# A nanobody against a Geobacter nucleotidyltransferase-related protein

The surface we are looking at belongs to a nucleotidyltransferase-related protein from Geobacter. Our nanobody covers one face of a helix, the loop that follows it, and the acidic edge of the neighbouring strands.

Target sequence: MVCGKCEQGFPPVNLMDCDMEQLKTELAPIFAKYHDEIVAAYLFGSTASGLTSSLSDIDIAVLPRNTDKVSGATLKFHLYADLCRKLNRNDIDLMMMGLSGNLILNDEILRNGKLLYVTDHDARDDFELKVLHRCTDFKFQRRYAMGV

Starting nanobody: QVQLQESGGGLVQPGGSLRLSCAASGFTSGFALAGWFRQAPGKEREFVAASLSLADFSNYADSVKGRFTISTDNAKNTVYLQMNSLNSGDTAVYYCAADSEIRGKMPSAEFYDYWGQGTQVTVSS

Predicted structure:
């Protein structure tokens, strides 16, 4: 549906939107295989921002249901292998999201990333609220340290 | 103490074949990611091949596709590179790289924690 619109000489459809819908469709079976283990998946980085006309770099972030280290590492390896195999690409970067990780990057992904897959909207909302709370707390600490 | 040691390099005529080996020691759980990179004199190190050793997935630089094959033997903690139909453009020092984790994109050298010291491959007429 989306990718066929550009071939008939009509005004161009946003190529990122076409690529995004194709990407969601291709990846859905992979994320569904891990349905009970993930909460959400996002595309992020320069490809997600729409500043490029291609999906030459694929940066994926996954919010796992269980954020302990052992479960996260095992899930990451299996997801990474499945994603690389499905897409037949070696340029995939996969990040596992969590409150013990990169807070600033988590916030960027939640604000500006593109949702690829979601299993549990309530768990996603809860994580987003927790990230926001910790980012607000970080801003107050930074402002205090600078003598505001 | 993770150590990687390459072997199997040498001098070969154009059209010939070599098999590189990379023996790993000090890994407690084996490779998640294993790869080969190469560096010709005066050039940047470049990606050759990589394998996700517990998944049936390997990937290659365009310049070596169809000629080179990466494989792993997890029982021996060893990575191989079978190189066929060699030409002068393949002359380089070949480096084995590995990691117990997935840190980033497979062709990017910065995401491999462990490296061998390299083995010279020379293709000469």

Every structure and outcome here is computed, and no affinity has been measured. Numbering runs sequentially along each chain, without any antibody scheme.

On the target's helix, F77, Y80, A81, C84 and R85 meet the binder's A32 from CDR1 and L52, L54 and F57 from CDR2. The binder's CDR3 runs from the helix, past loop residue N90, to the target's aspartates D57, D91 and D93. In each round we mutate the binder and compare it with the parent sequence, the best design so far.

Round 1. Carrying P107T, the nanobody is probably a weaker binder than the parent sequence. This CDR3 proline rests against the target's N90, and with threonine there the complex cannot be placed reliably. Perhaps a side chain branched so near the backbone fits poorly.

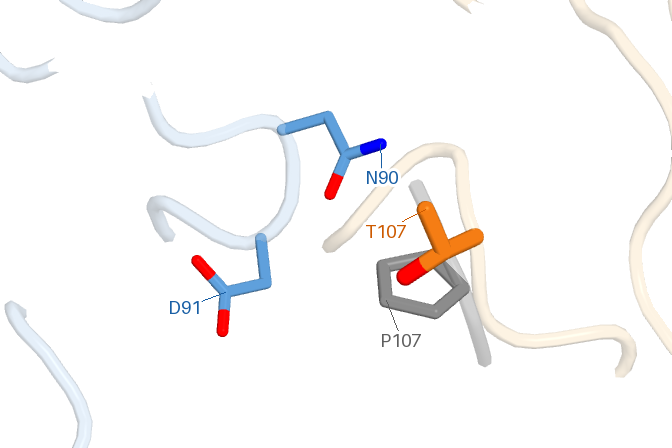
P107T beside target N90 and D91, with the old side chain gray, the new one orange and target residues blue. Throughout, dashed lines are the polar contacts of just the one model drawn; some don't hold up in repeat predictions, and the text doesn't count them.

Round 2. For G104D, K105R and P107I together, predicted affinity is badly compromised. In the parent, G104 hydrogen-bonds through its backbone to target Y80, and K105 forms a salt bridge with target D57. The variant has no dependable structure. An aspartate near an acidic patch is a suspect, but we cannot separate three CDR3 mutations. The parent stays.

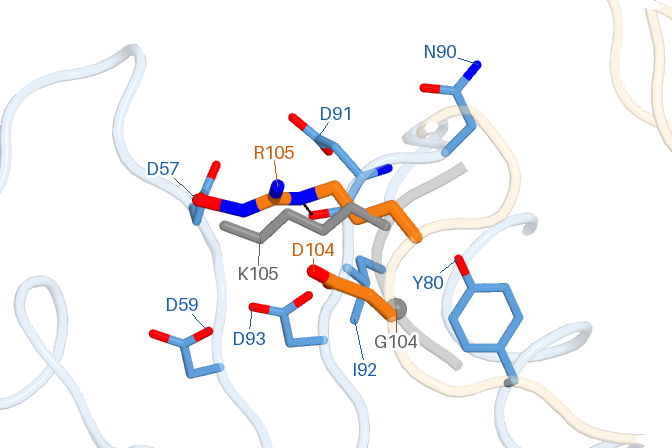
K105R and G104D near target D57, D59, Y80 and D93.

Round 3. Introduce L52V, F57Y and G104R, and what you get is a predicted decline in binding. L52 normally sits against target Y80 and A81, and F57 against C84 and R85. We have shortened one, added a hydroxyl to the other and put bulk where glycine was. The binding mode becomes uncertain, so the cause stays open.

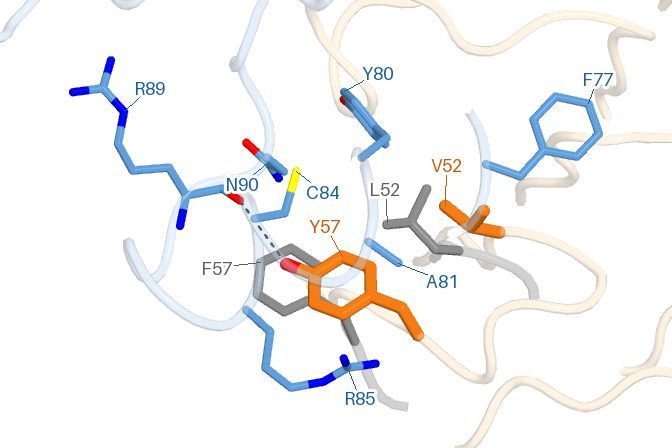
F57Y and L52V by target Y80, A81, C84 and R85.

Round 4. Modelled binding by the F57E variant trails the parent's by a long way, and no convincing complex emerges. You might expect glutamate to pair with target R85. The result suggests that covering C84 and the arginine's hydrocarbon stem with a ring is worth more.

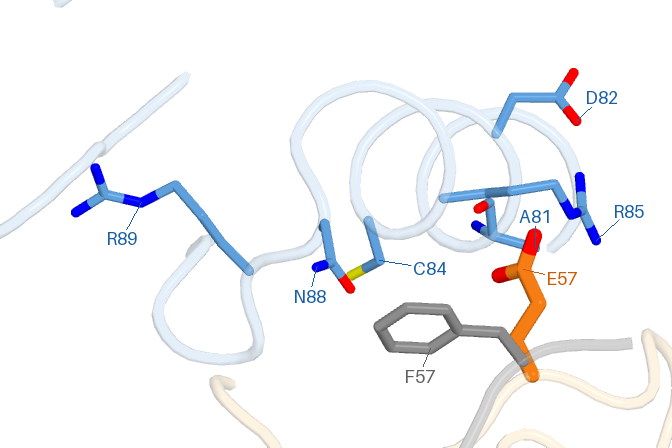
F57E, laid onto the parent's pose, near target C84 and R85.

Round 5. We try N59Q, I102M and M106N; binding drops sharply, per the model. The binder's N59 hydrogen-bonds to target N90, I102 lies against F77 and Y80, and M106 bridges Y80 and N90. All three side chains change at once, and we cannot say where the variant sits or which mutation matters.

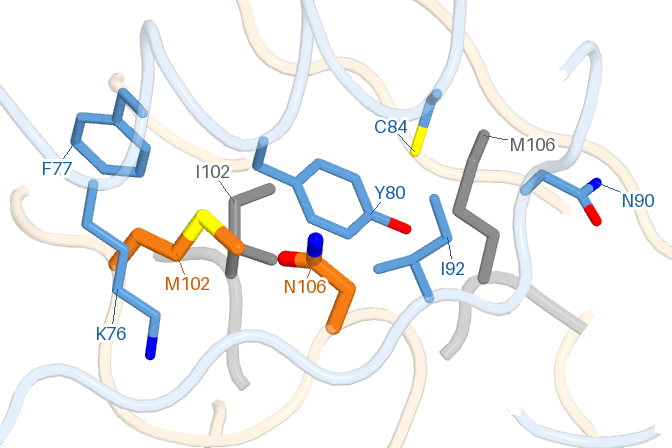
I102M and M106N near target F77, Y80 and N90.

Round 6. With M106E alone, the nanobody is probably a far weaker binder. Methionine offers target Y80 a flexible, nonpolar surface while its backbone bonds to that of N90. Glutamate leaves the pose unresolved, plausibly because a charge is costly to bury here.

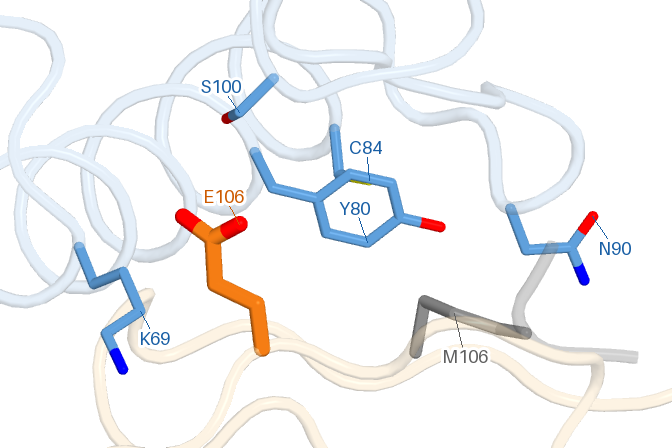
M106E, laid onto the parent's pose, near target Y80, C84 and N90.

Round 7. The predicted affinity of F57V is compromised, though less than with glutamate. There is no trustworthy pose, but valine presumably lacks the reach to cover target C84 and R85. Being hydrophobic seems insufficient here, and we still have our starting sequence.

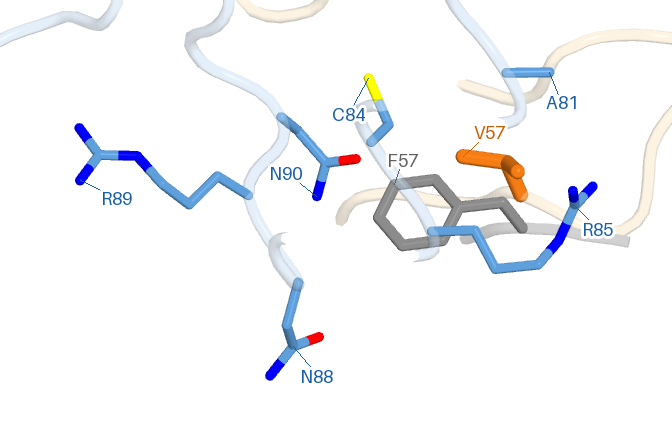
F57V near target A81, C84 and R85.

Round 8. Make the mutation L52I and you get a predicted improvement in binding. Leucine contacts target Y80 and A81, whereas isoleucine contacts F77 and Y80. Moving the branch seems to fit the same nonpolar volume against both aromatic rings. This becomes the parent sequence.

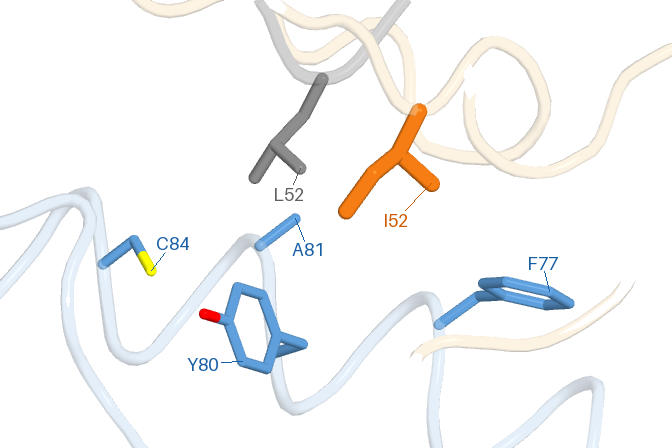
L52I among target F77, Y80 and A81.

Round 9. Computed binding by the P107N variant surpasses the parent's. Asparagine keeps proline's contacts with target N90 and D91 and adds hydrogen bonding to N90, including a backbone-to-backbone bond. Proline has no backbone NH to offer; threonine does, yet fared worse, so the asparagine side chain probably matters too. Elsewhere, the binder's framework F47 reaches N90 and I52 picks up A81, while its D56 loses a backbone bond to R85. We carry N107 forward.

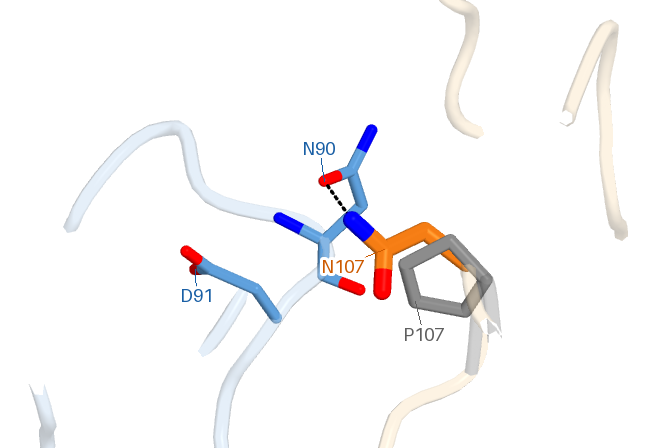
P107N beside target N90 and D91.

Round 10. Next come I52L, K105R and F111Y; binding rises, per the model. The restored leucine gives up target F77, which the binder's A55 now touches. Where lysine paired with target D57, arginine lies along D57, D91 and D93, forms a salt bridge with target D59 and bonds to the D91 backbone. Position 111 makes no lasting contact either way. Arginine's broad charged group is an attractive explanation, but it is not isolated, and it also featured in round 2. All three mutations enter the parent.

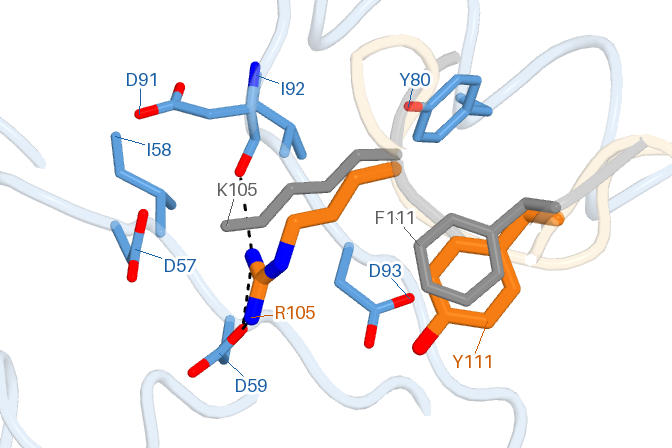
K105R and F111Y, with target D57, D59, D91 and D93.

Round 11. Carrying N59S, G104S and N107G, the design is probably a much weaker binder. Serine 59 keeps a hydrogen bond to target N90 but loses asparagine's bonds to N88. Glycine 107 only grazes N90, and position 104 remains marginal to the interface. The binder's F47 and Y60 also let go of N90. A thinner network around this loop is the likely cost.

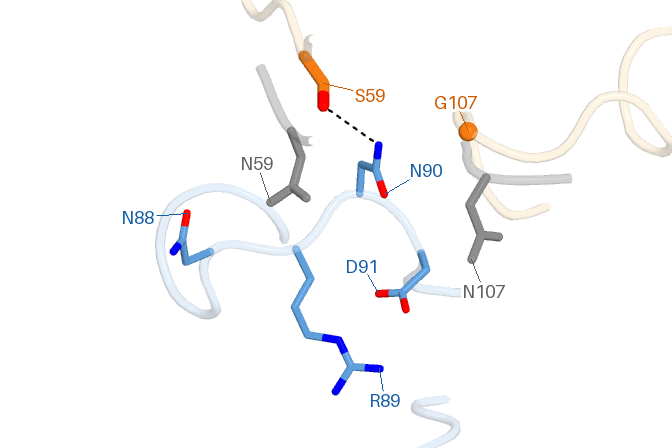
N59S and N107G along target N88, R89, N90 and D91.

Round 12. With E101D, R105K and N107P, expected affinity is severely compromised. The binder's D101 gains a salt bridge with target K76. However, lysine 105 returns to target D57, giving up D59, and proline 107 loses the hydrogen bonds to N90. The new charge pair apparently cannot compensate.

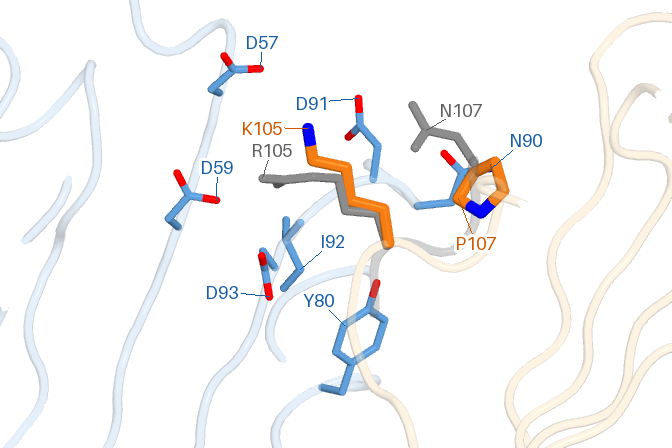
R105K and N107P near target D57, D59, N90 and D91.

Round 13. Introduce L54F, D56E and R105Y, and you get a steep predicted decline. The parent's L54 rests on target F77, and its D56 only brushes R85. Tyrosine at 105 removes the positive charge facing the aspartates, a plausible penalty, although with three mutations and no reliable structure that remains a guess.

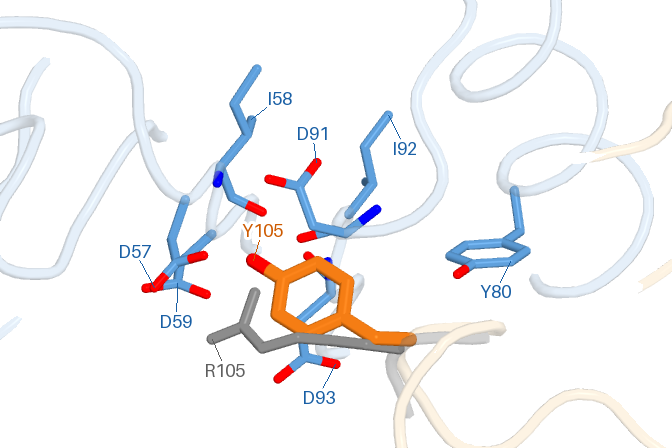
R105Y, laid onto the parent's pose, facing target D57, D59, D91 and D93.

Round 14. Predicted binding with L54T, F57Y and R105K falls behind the parent's. Threonine hardly reaches target F77, which leucine covered. Tyrosine keeps C84 and R85 but trades N88 for A81, and lysine again pairs with target D57 instead of D59. Any of these could contribute.

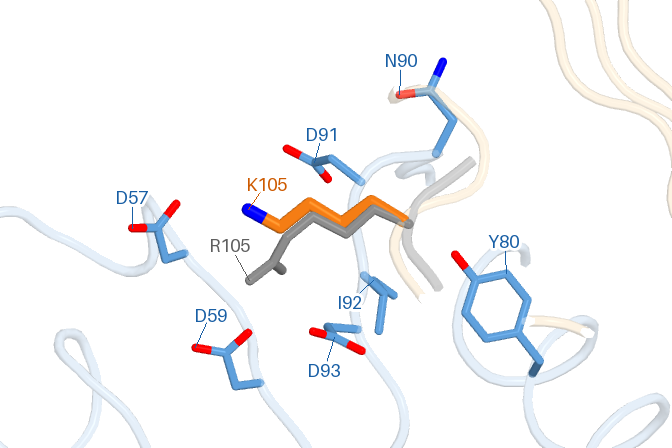
R105K near target D57, D59, D91 and D93.

Round 15. We try I102Y; binding drops heavily, per the model. Isoleucine nestles against target F77 and Y80 while its backbone bonds to K76. Tyrosine yields no credible arrangement, suggesting too little room for another ring.

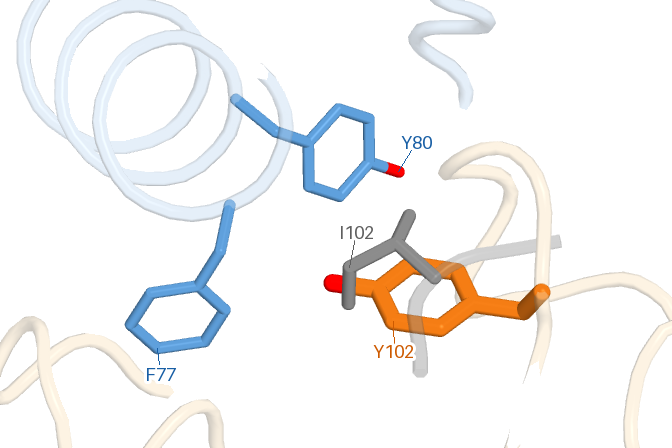
I102Y, laid onto the parent's pose, against target F77 and Y80.

Round 16. Carrying F57L, I102V and G104D, the nanobody is probably a far weaker binder. We lose the ring over target C84, R85 and N88, trim the side chain against F77 and Y80, and put a negative charge near D93. The pose is too uncertain to apportion blame, and the parent stands.

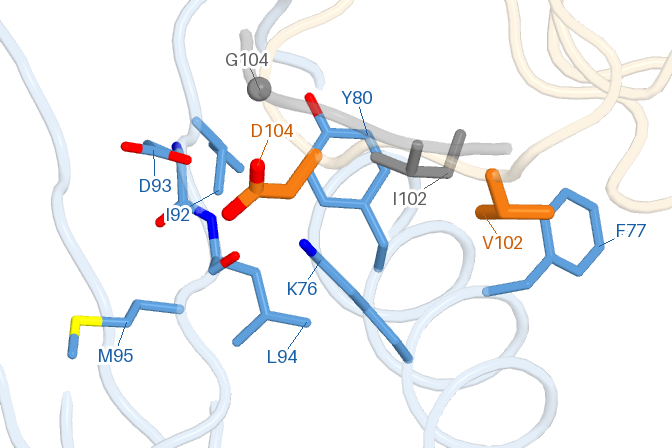
I102V and G104D, laid onto the parent's pose, near target F77, Y80 and D93.

The best design is therefore the one from round 10, carrying K105R, P107N and F111Y, with leucine back at 52. It is predicted to bind far better than the start, through a confidently modelled interface.

Final nanobody: QVQLQESGGGLVQPGGSLRLSCAASGFTSGFALAGWFRQAPGKEREFVAASLSLADFSNYADSVKGRFTISTDNAKNTVYLQMNSLNSGDTAVYYCAADSEIRGRMNSAEYYDYWGQGTQVTVSS

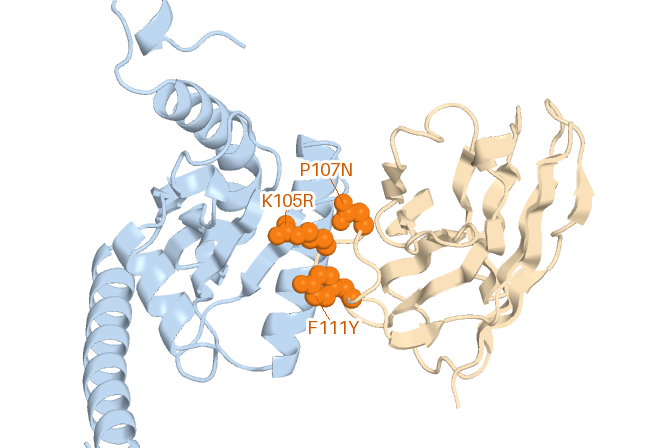
The whole final complex, with the target pale blue, the binder pale orange and side chains that differ from the start as orange spheres.

So what does this target want? Along its helix, the predictions favor fitted nonpolar side chains on the binder: leucine or isoleucine at 52, leucine at 54 and isoleucine at 102 around F77 and Y80, phenylalanine at 57 over C84 and R85, and methionine at 106 beside Y80 and N90. At the target's N88 and N90, they favor hydrogen-bonding asparagines at binder positions 59 and 107. Facing the aspartates, they favor a positive charge at 105, probably arginine, although that was never tested alone.

The predictions argue against glutamate at binder positions 57 or 106, valine at 57, tyrosine at 102 and threonine at 107. Every variant that replaces the binder's G104 also fares worse, always alongside other mutations, so keeping that glycine is the cautious choice.